The target was the PH domain of human Rho guanine nucleotide exchange factor 2, and the starting design was a nanobody (VHH) modelled against it. All structures and binding effects described here were computed, and nothing was measured. Residues are numbered sequentially along each chain, without an antibody numbering scheme.

Target sequence: KLIHDGCLLWKTATGRFKDVLVLLMTDVLVFLQEKDQKYIFPTLDKPSVVSLQNLIVRDIANQEKGMFLISAAPPEMYEVHTASRDDRSTWIRVIQQSVR

Starting nanobody: QVQLVESGGGLVQAGGSLRLSCAASGIVYSILEYGWYRQAPGKERELVAGINLRRNFPYYADSVKGRFTISRDNAKNTVYLQMNSLKPEDTAVYYCAADTSGGTKFDYWGQGTQVTVSS

Modelled complex:
């Protein structure tokens, strides 16, 4: 079931920022990219489906639009940026509510 | 099917400014991201600046933040790199790159333009 969705910027390990659509589902976060007017699973530097089990979300100090997603499955850390500070606050809240 | 042509390179004294241009042609509507890279002799090519077109979001390497600005003119399919407060360390061949695939690598590259900053 879809709980929340929105467009975020995914910061790759090489410092590039990729536009992604993020879907918060009941038990996973899903990242998608728009290509040719369709959404596909991106082939980026990390997996595009993240389990909410043991997921930690943290804001980034001195970056009001940035947050880290510290994932156990897969064991990765995602850096994503939102459109605004308020958008970040909303994402952190809804993710934390869904992890429980 | 994208071609990129850089221009605007040259010789400039330290503290000076240059503006690089990258004209894109071909199937330009497929471009998702532009990047500027540079390569000095004996060094690896490094990302200088990029711009995500859908979000109109520019980003920069730490070494150039505050001095360089990437911008674009959609009507002319041209991306620019304004380089201010230039240092001898900025001396390099500068390359424009375009990504149409959305993956981890840029798939189209220009031939490069030389920037030389004298002290």

The starting design sat across the target strand running from Gly15 to Asp19. Binder Glu33 in CDR1 and Asp99 in CDR3 formed salt bridges with target Arg16 and Lys18. In CDR2, Arg54 paired with target Asp19 and Glu34, while Arg55 paired with Asp19 and lay against Leu9. Binder Asn52 hydrogen-bonded to the backbone of target Phe17, Phe57 covered Leu9 and Phe17, and Tyr59 lay along Gly15, Arg16 and Phe17.

In CDR3, the backbones of Ser101, Gly102, Gly103 and Thr104 hydrogen-bonded to target Lys35, Gln33, Lys18 and Arg16, respectively, and Phe106 rested against Arg16. Each step mutated the incumbent, meaning the best design so far, and was compared with it.

## Step 1: E33D + T104R

The predicted effect of E33D + T104R was strongly negative. Binder Glu33 had paired with target Arg16 and Lys18, and Thr104 had touched Leu44 while its backbone bonded to Arg16. The variant could not be placed reliably on the target. A shorter acid might have reached less well, or the new arginine might have been repelled by the basic patch, but this step could not separate the possibilities.

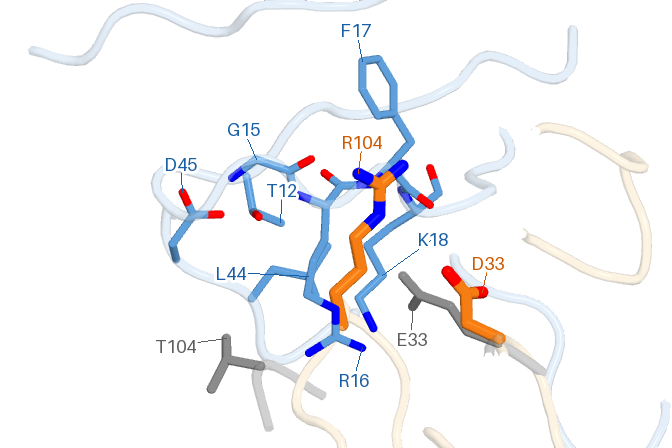
E33D + T104R laid onto the earlier design's pose near target Arg16, Lys18 and Leu44, with old side chains gray, new ones orange and target residues blue. These views use one predicted model apiece and draw its polar contacts as dashes; the text goes by what most predictions agree on, which may be fewer bonds.

## Step 2: R54Y + R55P

R54Y + R55P was computed to be highly unfavorable. The pair removed the CDR2 arginines that had complemented target Asp19 and, in the case of Arg54, Glu34. No dependable pose emerged. Lost charge pairing was a plausible cause, as was the constraint that proline places on a loop backbone.

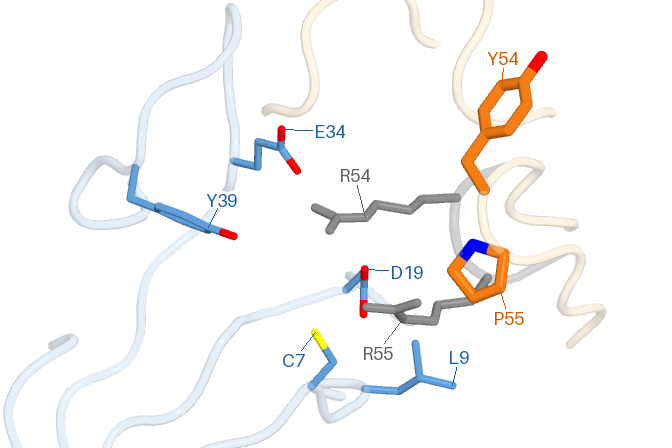
R54Y + R55P with target Leu9, Asp19 and Glu34.

## Step 3: R54S

R54S alone had a negative predicted effect. Binder Arg54 had lain against target Asp19 and Glu34 and formed salt bridges with them, whereas serine kept only a hydrogen bond to Asp19. Neighboring Arg55 gained a hydrogen bond to the backbone of target Cys7. A short, neutral side chain apparently could not replace a long cation spanning these acids.

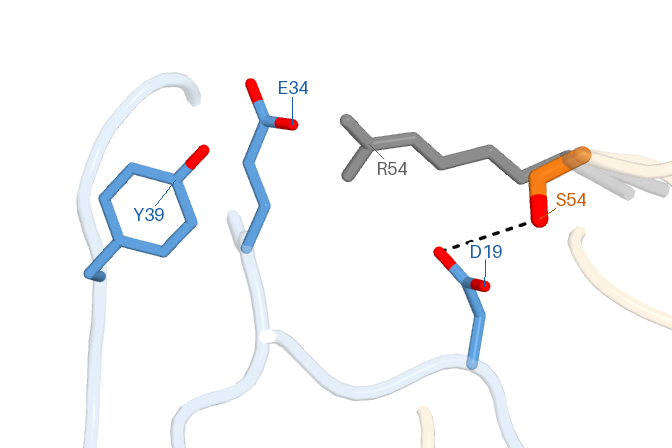
R54S with target Asp19, Glu34 and Tyr39.

## Step 4: D99V

For D99V, the computed outcome was very unfavorable. Binder Asp99 had formed salt bridges with target Arg16 and Lys18, and with valine in its place the binding arrangement became uncertain. Valine offers neither charge nor a side-chain hydrogen-bond acceptor, so the result suggested that this basic patch needed a polar partner.

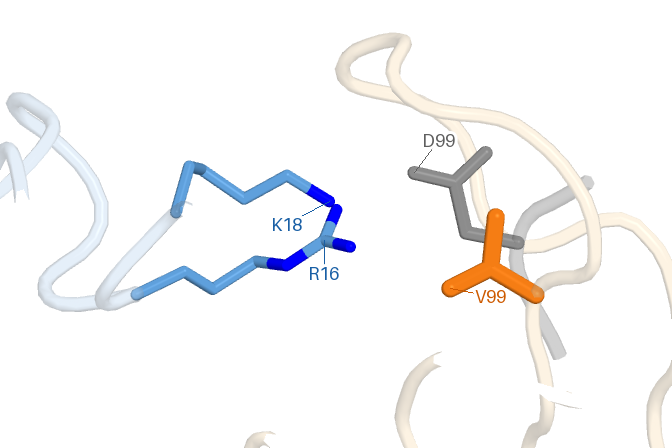
D99V with target Arg16 and Lys18.

## Step 5: R55Y + S101E

Together, R55Y + S101E were computed to be unfavorable. Binder Tyr55 lay against target Cys7, Leu9 and Asp19 but lacked the arginine's salt bridge to Asp19. Glu101 replaced the serine's backbone hydrogen bond to target Lys35 with a salt bridge, and binder Asn52 gained a hydrogen bond to Asp19. These reasonable-looking contacts did not explain the decline, which could not be assigned to either mutation.

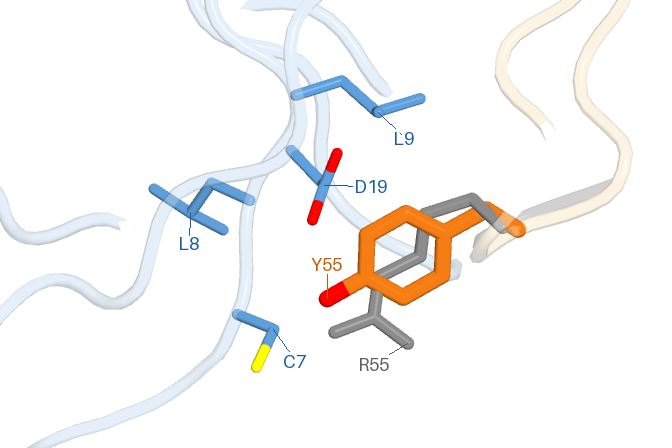
R55Y with target Cys7, Leu8, Leu9 and Asp19.

## Step 6: S101P

The predicted effect of S101P was negative. The backbone hydrogen bond from binder position 101 to target Lys35 disappeared, and proline only grazed Glu34. Elsewhere, binder Arg54 lost its close fit against Glu34, Arg55 against Asp19 and Tyr59 against Gly15, although binder Leu47 now met Gly15. Proline restricts the backbone and has no amide hydrogen, so a change in CDR3 shape may have shifted the wider interface.

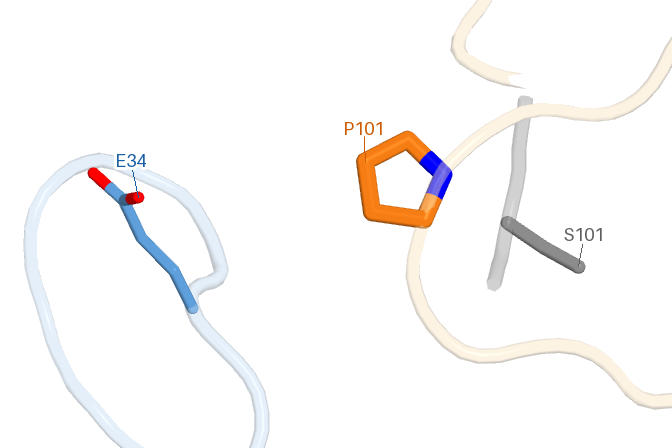
S101P beside target Glu34, with the old binder laid onto the new pose.

## Step 7: G103R

G103R was computed to be unfavorable. Binder position 103 kept its backbone hydrogen bond to target Lys18, and the arginine side chain added no steady contact. The contacts therefore gave no explanation. The loop may have relied on glycine's conformational freedom, or extra positive charge near Lys18 may have been costly.

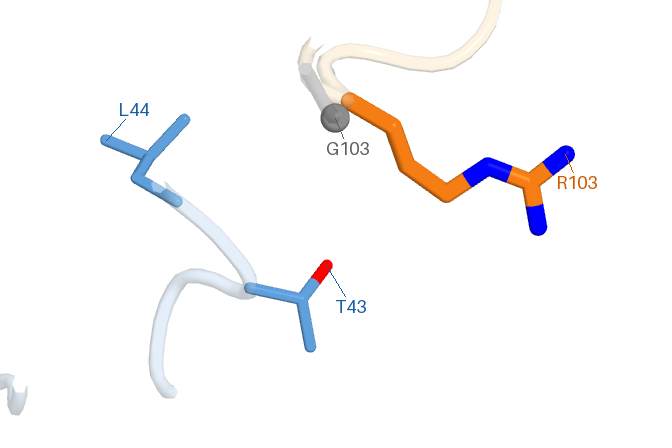
G103R with target Thr43 and Leu44.

## Step 8: R54K + R55K

R54K + R55K carried a negative predicted effect. The binder's arginines had engaged target Asp19, Glu34 and Leu9, but the lysine variant yielded no trustworthy pose. Because the charge was unchanged, positive charge alone seemed insufficient. Arginine's broad, flat guanidinium group may have mattered at one or both positions.

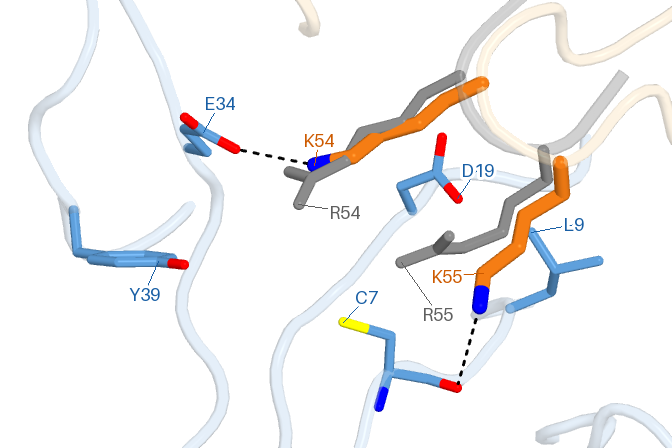
R54K + R55K with target Leu9, Asp19 and Glu34.

## Step 9: Y59D + D99F

A large negative effect was predicted for Y59D + D99F. The first mutation removed the binder ring lying along target Gly15, Arg16 and Phe17, and the second removed an acid paired with Arg16 and Lys18. The complex could no longer be modelled with confidence. The result agreed with D99V, although the share due to each mutation was unknown.

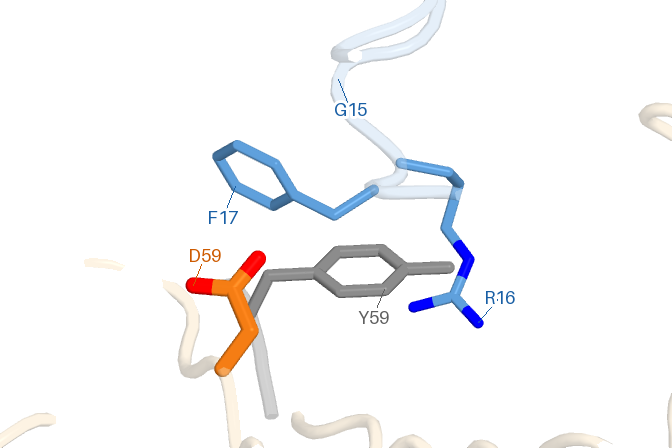
Y59D with target Gly15, Arg16 and Phe17.

## Step 10: E33D

On its own, E33D was computed to be essentially neutral, and the incumbent was retained. Binder Asp33 formed the same salt bridges with target Arg16 and Lys18 as glutamate had, so the site appeared to tolerate a shorter acid. By inference, the large loss in step 1 came from T104R or from its combination with E33D.

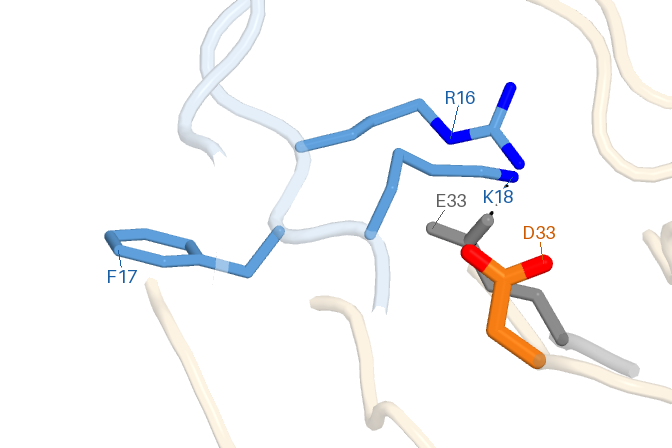
E33D with target Arg16, Phe17 and Lys18.

## Step 11: R55M

The predicted effect of R55M was strongly positive, and the variant became the incumbent. Binder position 55 gave up its salt bridge with target Asp19, and methionine settled against Cys7 and Leu9. Binder Asn52 gained a hydrogen bond to Asp19 and close contact with both Asp19 and Leu9, while Tyr59 lost touch with Gly15.

A flexible, nonpolar side chain probably suited the Cys7 and Leu9 surface better than a charged one, and Asp19 still had polar partners in Arg54 and Asn52. Tyrosine had reached the same surface in step 5 without a net benefit, but it was bulkier and had been accompanied by S101E.

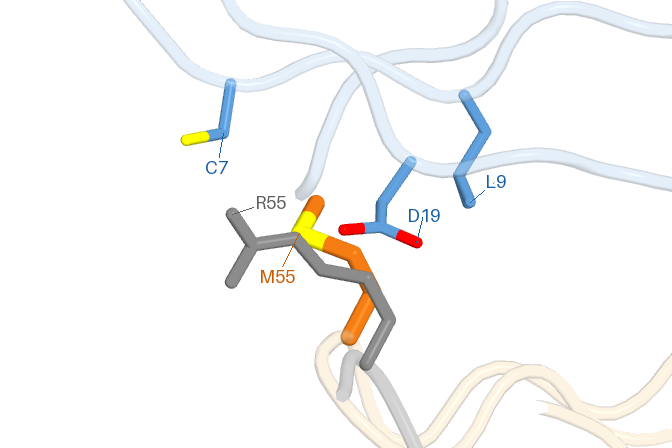
R55M with target Cys7, Leu9 and Asp19.

## Step 12: D99W

Introduced into the Met55 incumbent, D99W was computed to be unfavorable. Tryptophan leaned on target Lys18, but the salt bridges to Arg16 and Lys18 were gone, as was the backbone hydrogen bond from binder Gly102 to target Gln33. Contact between the ring and the lysine may have offered partial compensation. Even so, every variant with a nonpolar residue at position 99 fell behind its aspartate counterpart.

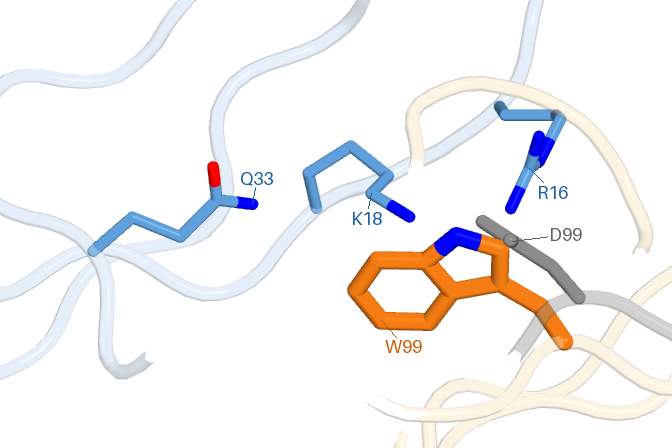
D99W with target Arg16, Lys18 and Gln33.

## Step 13: Y59N

Y59N produced a sharply negative predicted effect. Binder Tyr59 had rested against target Arg16 and Phe17, and the asparagine variant had no well-defined position on the target. This mutation isolated position 59, as step 9 had not. It suggested that the broad aromatic face was important and that a small polar side chain could not substitute for it.

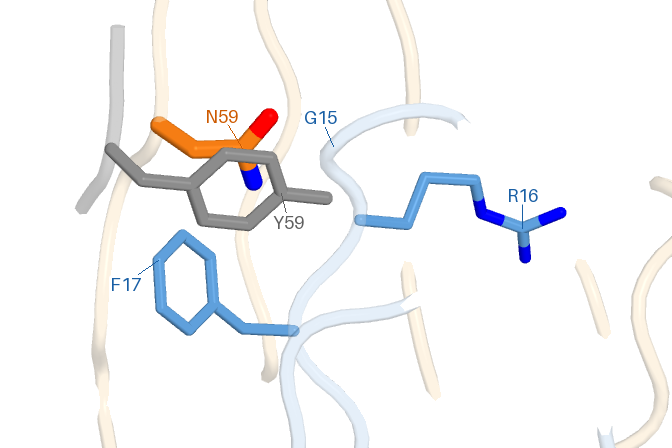
Y59N with target Gly15, Arg16 and Phe17.

## Step 14: R54H

For R54H, the computed effect was unfavorable. Histidine still touched target Asp19 and hydrogen-bonded to it, but the arginine's salt bridges to Asp19 and Glu34 were lost. Like serine, histidine is shorter than arginine and mostly uncharged at neutral pH. Both results pointed to a need for reach and charge at binder position 54.

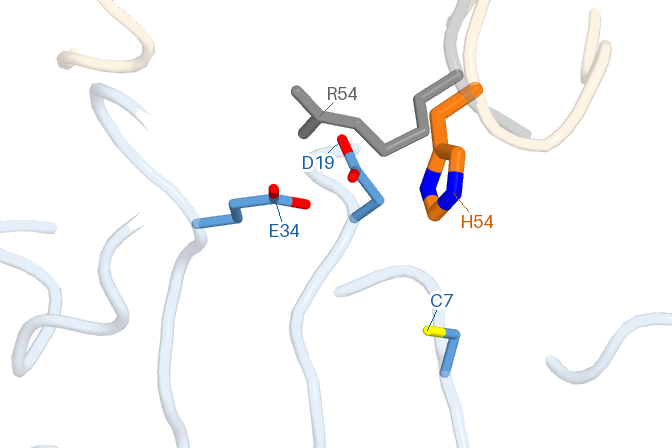
R54H with target Cys7, Asp19 and Glu34.

## Step 15: L32K + T104Q

L32K + T104Q was computed to be favorable, and both mutations were carried forward with Met55. Binder Leu32 had made no lasting target contact, whereas Lys32 hydrogen-bonded to the backbone of target Glu34. Gln104 preserved the backbone bond to Arg16 and the contact with Leu44, and added a hydrogen bond to the Leu44 backbone. Binder Met55 also came against target Ala83.

Both new side chains apparently had the length to reach target backbone groups, and glutamine did so without adding positive charge near Arg16, unlike the arginine of step 1. Neither was tested alone, so the gain belonged to the pair.

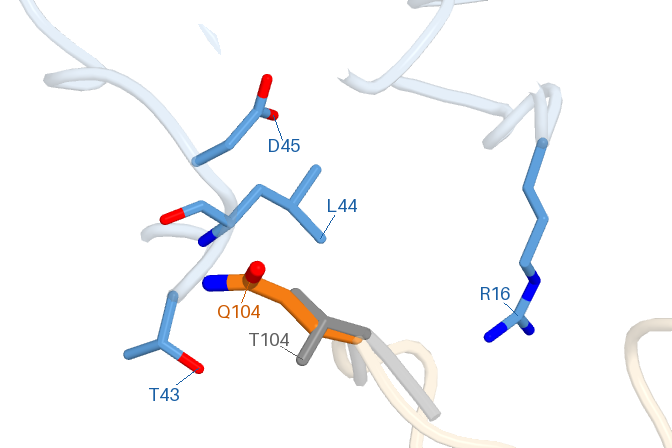
T104Q with target Arg16, Thr43, Leu44 and Asp45.

## Step 16: E33Q

The predicted effect of E33Q was strongly negative. Binder Gln33 hydrogen-bonded to the backbone of target Phe17 in place of the salt bridges to Arg16 and Lys18. Binder Asn52 lost its own bond to that backbone and its close fit against Asp19, and Arg54 lost its salt bridge to Glu34. New contacts of binder Leu47 with target Arg16 and of Phe57 with target His81 did not compensate. Since aspartate had been tolerated and the similarly sized glutamine was not, charge seemed to matter more than length at position 33.

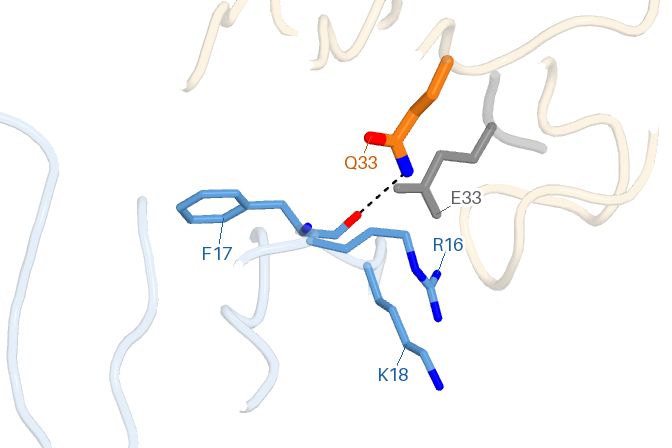
E33Q with target Arg16, Phe17 and Lys18.

## Step 17: F106W

F106W had a positive predicted effect, and the variant became the incumbent. Binder Trp106 lay against target Arg16, just as phenylalanine had, so no new contact partner accounted for the gain. The larger, more electron-rich indole may have covered the arginine better or offered a stronger cation–π interaction.

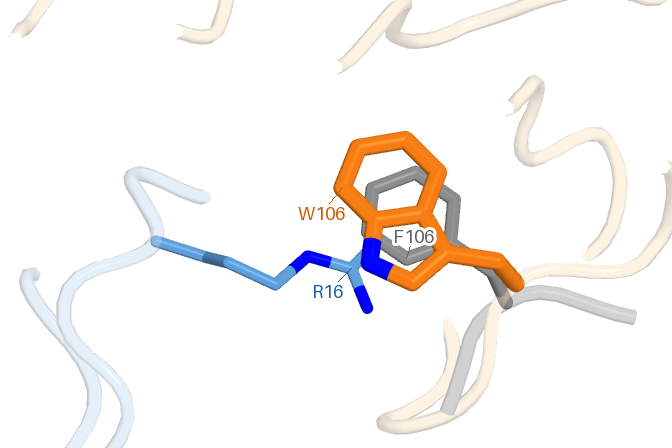
F106W with target Arg16.

## The resulting design

The best design overall carried L32K + R55M + T104Q + F106W. It was computed to be much more favorable than the starting nanobody, and its interface was predicted with confidence.

Final nanobody: QVQLVESGGGLVQAGGSLRLSCAASGIVYSIKEYGWYRQAPGKERELVAGINLRMNFPYYADSVKGRFTISRDNAKNTVYLQMNSLKPEDTAVYYCAADTSGGQKWDYWGQGTQVTVSS

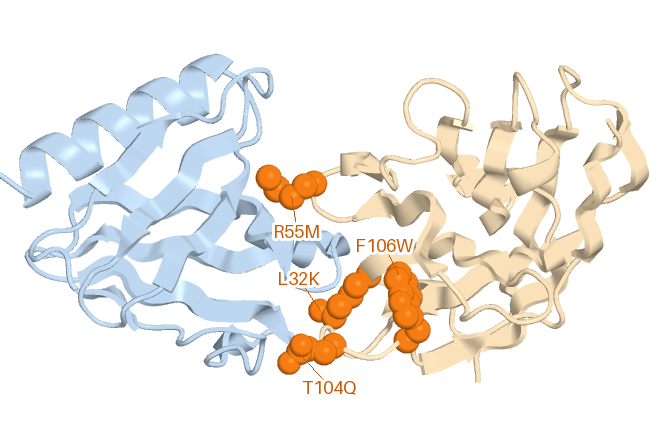
The whole final complex, with the target pale blue, the binder pale orange and the side chains that differ from the start shown as orange spheres.

## What the target favored

The predictions favored a binder built around target Arg16 and Lys18. This basic patch called for acids at binder positions 33 (glutamate or aspartate) and 99 (aspartate). It also favored aromatic rings, with Tyr59 against Arg16 and Phe17, and tryptophan in preference to phenylalanine at position 106.

Target Asp19 and Glu34 were best served by arginine at binder position 54, with Asn52 also bonding to Asp19. The adjacent surface of target Cys7, Leu8, Leu9 and Ala83 favored flexible, nonpolar methionine at position 55, beside Phe57 on Leu9 and Phe17. Binder Lys32 and Gln104, favorable as a pair, reached the backbones of target Glu34 and Leu44.

The predictions argued against neutralizing either binder acid, replacing Tyr59 with a small polar residue, or shortening Arg54. Within CDR3, whose backbone bonded directly to the target, they disfavored proline at position 101, arginine at 103 and, less certainly, arginine at 104.